The target is a bacterial DNA-binding transcriptional regulator of the MarR family.

Target sequence: MANKLQHEIKQGRPFSSLEQEAALNIQRTADDLQRTFAKLIKPFGITPTQYNVLRILRGAAQTGLRCAEISERQISREPDITRLIDRLQRLKLVRRKRDPQDRRVVHNYITEEGLEKLAALDPLIGPAIKDQLGHMGDERLSLLIDLLEEARANPSDS

Starting nanobody, numbered sequentially along the chain: EVQLLESGGGEVQPGGSLRLSCAASGSIISETETSWYRQAPGKQREWVSTILPDGSRYYAESVKGRFTISRDNAKNTLYLQMSSLRAEDTAVYYCARPKDPDIYAIWSDLYWGQGTLVTVKP

All structures and binding effects described here are computed, and none has been measured.

## Step 1: I103P

In the binder's CDR3, Ile103 rests against the target's Ile56. What does proline do here?

The change is predicted to stabilize the complex and joins the baseline, the best design so far. Pro103 meets target Gly59 instead, while binder Tyr104 and Trp107 gain contacts with target Ala60 and Tyr51, respectively. Binder Ser108 loses its hydrogen bond to target Arg55. Proline's rigid ring may hold the loop in a better-fitting shape.

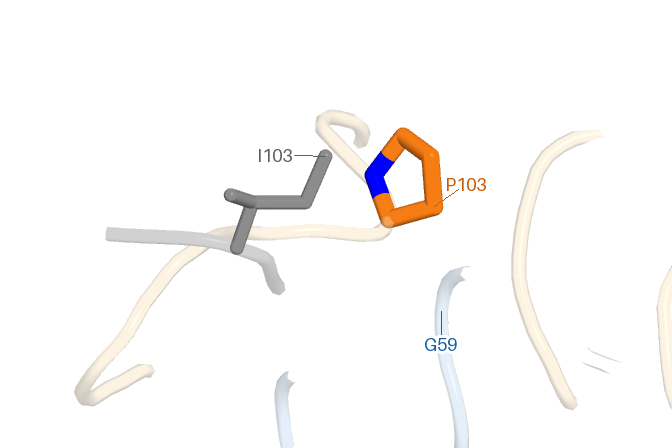
I103P beside target Gly59, with the old binder overlaid on the new pose, the old side chain gray, the new one orange and the target blue. In every panel, a dashed line is a polar contact in that particular model; a bond that most other predictions lack is treated as absent in the text.

## Step 2: Y104F

The neighboring Tyr104 lies against target Ile56, Gly59, Ala60 and Arg73. What follows from removing its hydroxyl?

The calculation favors phenylalanine, which is carried forward. The ring keeps the same partners, its backbone hydrogen-bonds to target Arg55, and binder Thr50 reaches target Leu115. This largely nonpolar patch probably suits a ring with no hydroxyl to desolvate.

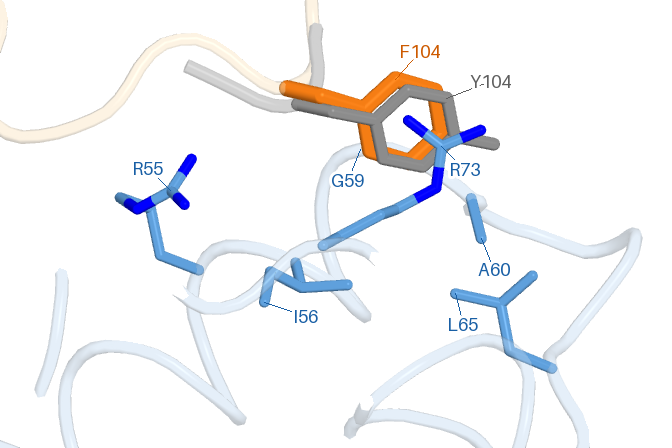
Y104F among target Arg55, Ile56, Gly59, Ala60, Leu65 and Arg73.

## Step 3: Y58N

Tyr58 in CDR2 covers target Glu112 and Leu115. How does the smaller, polar asparagine compare?

It brings a predicted loss, so tyrosine stays. Asn58 touches Glu112 and hydrogen-bonds to its backbone, but leaves Leu115. Binder Trp47 and Thr50 also lose Leu115, and binder Asp54 loses its bond to the target's Gln62 backbone. The new hydrogen bond apparently cannot repay the lost packing.

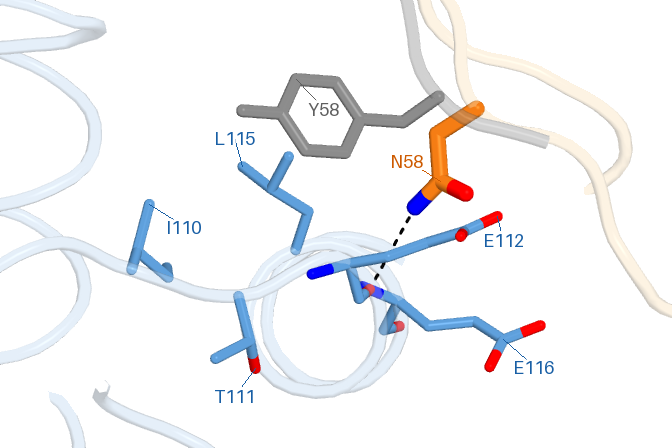
Y58N with target Glu112, Leu115 and their neighbors.

## Step 4: K99Q

Lys99 in CDR3 sits near another positive charge, target Lys130. What happens with neutral glutamine?

The predicted effect is negative, and lysine remains. Gln99 has no steady target contact, and binder Trp47 and Thr50 lose target Leu115. Removing a repulsion would ordinarily help, so the local contacts do not explain this result.

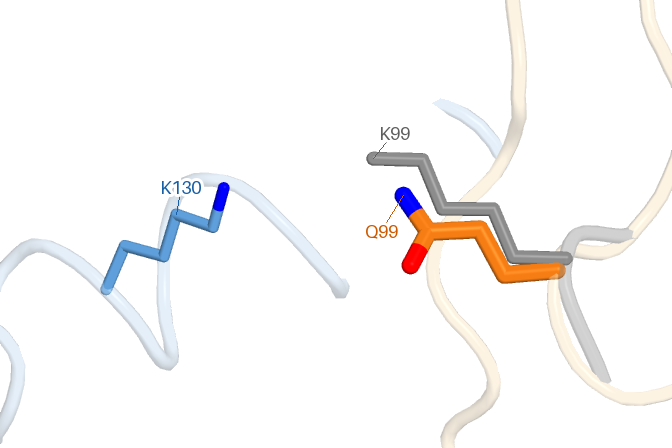
K99Q near target Lys130.

## Step 5: Y58D

Suppose binder Tyr58, lying over target Glu112 and Leu115, becomes aspartate. How does the complex respond?

The predicted loss is large, and the change is dropped. Asp58 gives up the ring's packing and puts a negative charge beside Glu112. The same surrounding contacts disappear as with asparagine, although binder Trp107 gains target Asn52. Charge repulsion likely compounds the cost of losing the ring.

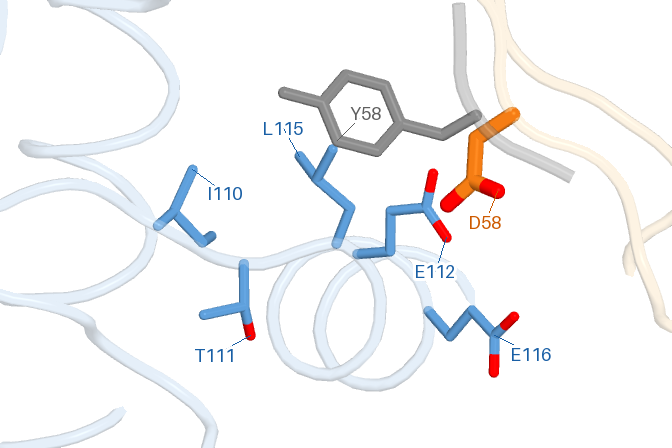
Y58D with target Glu112, Leu115 and their neighbors.

## Step 6: W107L

Trp107 in CDR3 nestles against target Phe37, Tyr51, Ile125 and Ile129 and hydrogen-bonds to Asn52. What is the effect of leucine?

The prediction is about the same, so the baseline keeps tryptophan. Leu107 retains Phe37, Ile125 and Ile129 but neither Tyr51 nor Asn52. This suggests that covering the hydrophobic patch matters more than the indole's hydrogen bond.

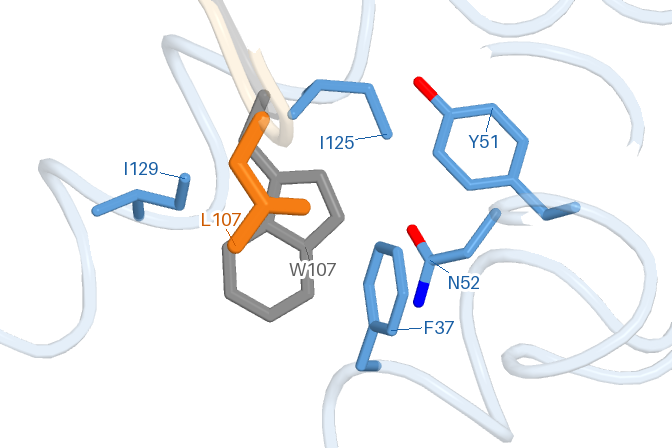
W107L among target Phe37, Tyr51, Asn52, Ile125 and Ile129.

## Step 7: L52A

Leu52 in CDR2 contacts target Arg58, Ala61 and Leu115. What if it is shortened to alanine?

The change is strongly disfavored by the calculation and is not kept. Ala52 makes no lasting target contact. Binder Glu33 stops packing against Arg58, Thr50 leaves Leu115, and Asp54 loses its bond to target Gln62. Leucine seems both to fill a space and to support its neighbors.

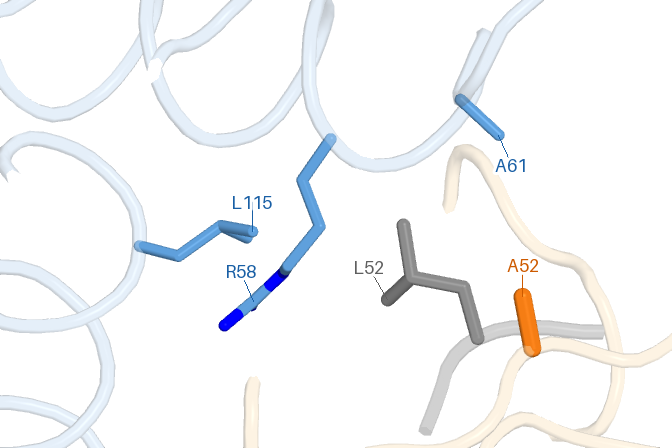
L52A with target Arg58, Ala61 and Leu115.

## Step 8: E33Y

Glu33 in CDR1 leans on target Arg58 and forms a salt bridge with it, close to the target's acidic Asp122. How does tyrosine fare?

It gives a predicted gain and enters the baseline. Tyr33 still lies against Arg58 and hydrogen-bonds to both Arg58 and Asp122. Turning a repulsion into a hydrogen bond plausibly outweighs the lost salt bridge.

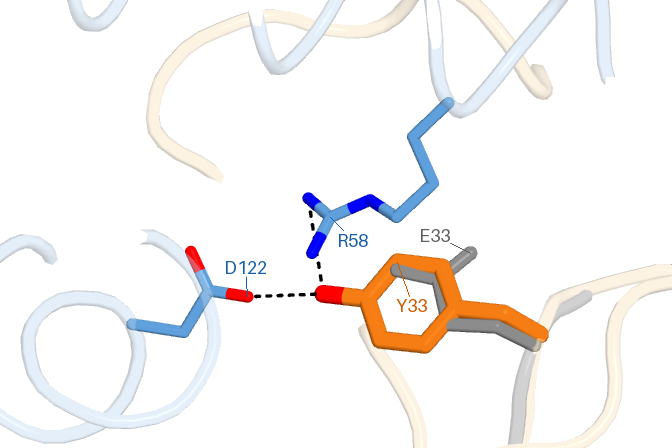
E33Y with target Arg58 and Asp122.

## Step 9: D54T

Asp54 in CDR2 touches target Ala61 and hydrogen-bonds to the Gln62 backbone. What does threonine make of this site?

It is predicted to destabilize the complex, so aspartate stays. Thr54 only grazes Ala61 and lacks the hydrogen bond, while binder Tyr58 loses target Thr111. The branched side chain may have the wrong reach for the target's loop backbone.

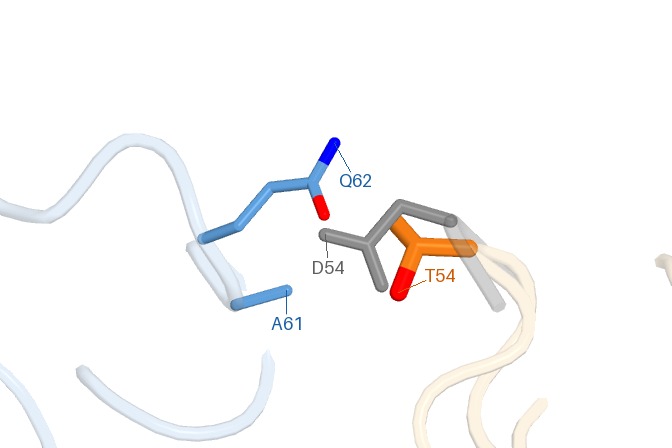
D54T beside target Ala61 and Gln62.

## Step 10: Y59K

Tyr59 in CDR2 hydrogen-bonds through its backbone to target Glu112. Does lysine make a difference?

The predicted effect is neutral, and the baseline stands. Lys59 keeps the bond, probably because it needs no particular side chain. Nearby, binder Tyr58 replaces Ser56 as a hydrogen-bond partner of target Gln62.

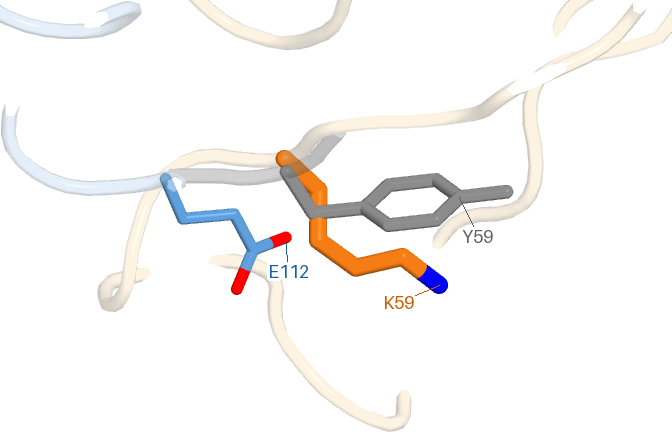
Y59K beside target Glu112.

## Step 11: L52H

In the current baseline, binder Leu52 sits against target Arg58 and Ala61. How does histidine compare?

The calculation disfavors it, and leucine is retained. His52 touches the same residues, but binder Tyr33 loses its bond to target Asp122, and Trp47 and Thr50 lose target Leu115. A flat, polar ring may fill this space less well and unsettle its surroundings.

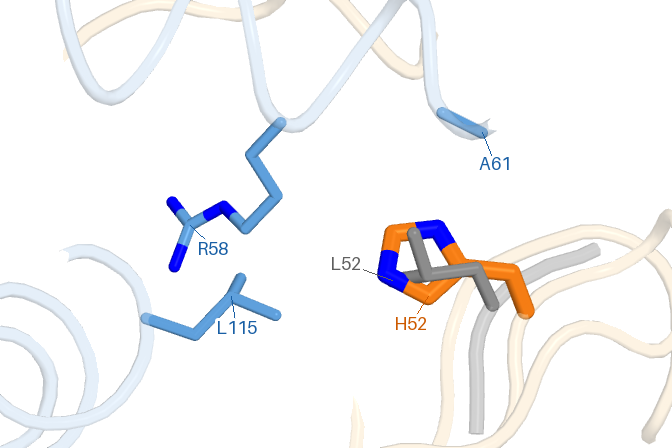
L52H with target Arg58, Ala61 and Leu115.

## Step 12: Y58L

Binder Tyr58 now spans target Thr111, Glu112 and Leu115. What happens when leucine replaces the ring?

The result is a predicted loss, leaving tyrosine in place. Leu58 keeps Glu112 and Leu115 but misses Thr111. Binder Asp54 gains a hydrogen bond to target Gln62, yet Trp47 and Thr50 lose Leu115, and Leu52 loses target Arg58. Taken with asparagine and aspartate, this suggests that the site prefers a broad ring, with hydrophobicity alone falling short.

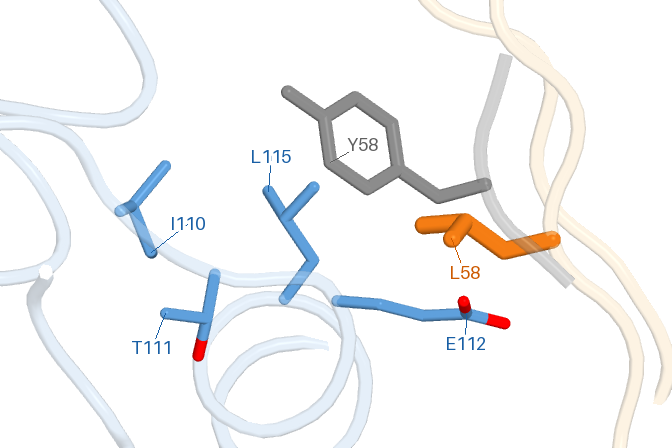
Y58L with target Ile110, Thr111, Glu112 and Leu115.

## Step 13: R57T

Arg57 in CDR2 just brushes target Glu112. What comes of exchanging it for threonine?

The calculation is essentially indifferent, so arginine stays. Thr57 is just as marginal a neighbor of Glu112, which suggests that the positive charge contributes little here.

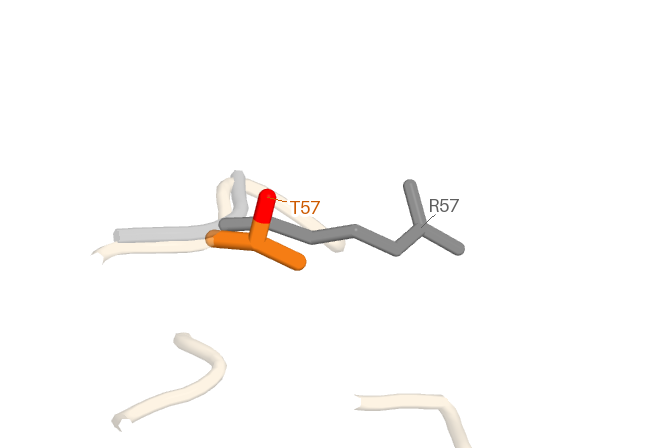
R57T, with no target residue near enough to be drawn.

## Step 14: Y59V

Binder Tyr59 reaches target Glu112 through a backbone hydrogen bond. How does the small, branched valine fare?

Predicted stability is about level, and the change is not adopted. Val59 preserves the bond, though binder Tyr58 slips off target Thr111. As with lysine, the backbone appears to do the work.

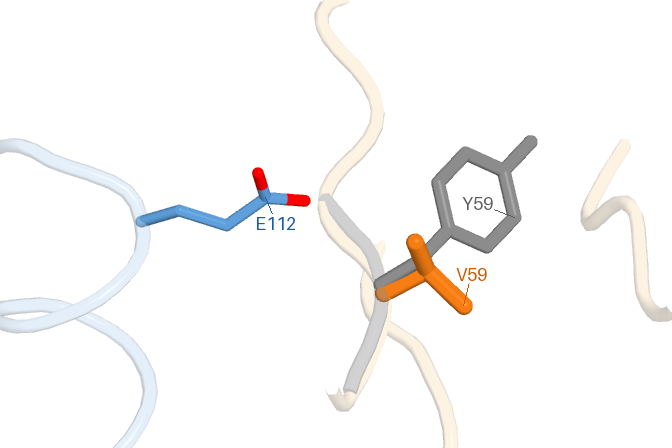
Y59V beside target Glu112.

## Step 15: D109M

Asp109 in CDR3 rests on target Gly126 and forms a salt bridge with Lys130. What does nonpolar methionine do?

There is no clear predicted gain or loss, so aspartate remains. Met109 lies over target Gly126 and Pro127 without the salt bridge. Binder Lys99 is no longer close to Lys130, and binder Ile106 loses target Ile75. Added packing and reduced repulsion may roughly offset the losses.

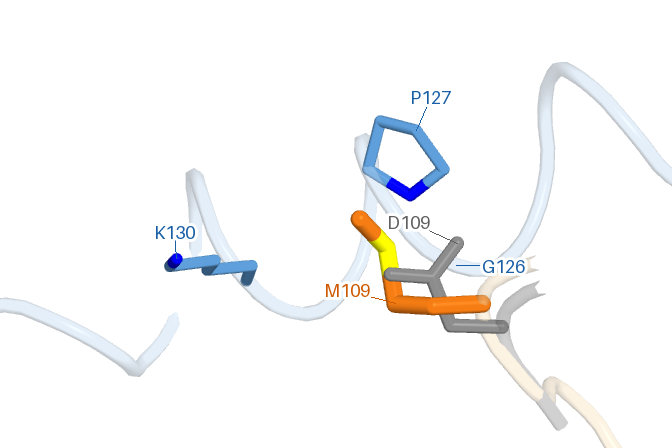
D109M with target Gly126, Pro127 and Lys130.

## What the predictions favor

The best design of the series carries E33Y+I103P+Y104F. It is predicted to form a much more stable complex than the starting nanobody, with moderate confidence in the modelled interface.

Its sequence: EVQLLESGGGEVQPGGSLRLSCAASGSIISETYTSWYRQAPGKQREWVSTILPDGSRYYAESVKGRFTISRDNAKNTLYLQMSSLRAEDTAVYYCARPKDPDPFAIWSDLYWGQGTLVTVKP

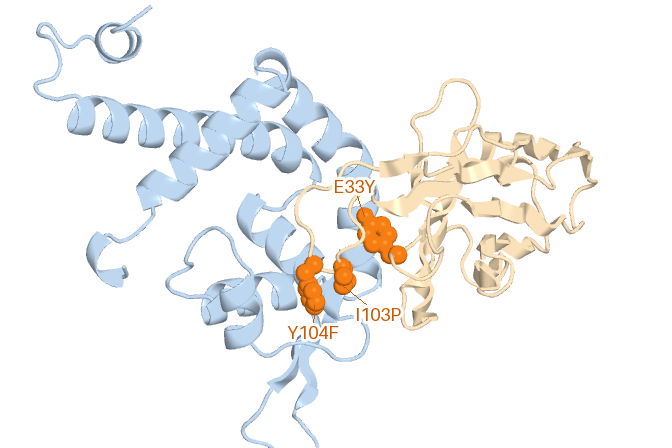
The whole final complex, with the target pale blue, the binder pale orange and the side chains of E33Y+I103P+Y104F as orange spheres.

In the binder's CDR2, the predictions favor a bulky aliphatic Leu52 against target Arg58 and Ala61, an aromatic Tyr58 over target Glu112 and Leu115, and Asp54 bonded to the target's Gln62 backbone. In CDR1, they prefer a neutral, hydrogen-bonding Tyr33 between target Arg58 and Asp122. In CDR3, they favor rigid Pro103 and nonpolar Phe104 around target Gly59, with either tryptophan or leucine at 107 covering target Phe37, Ile125 and Ile129. Binder positions 57, 59 and 109 tolerate the replacements tried.

The calculations disfavor shrinking Leu52 or making it polar, putting threonine at 54 or glutamine at 99, and removing the ring at 58, above all for an acid beside target Glu112. Most predicted losses also pull binder Trp47 or Thr50 away from target Leu115, so that packing appears worth preserving.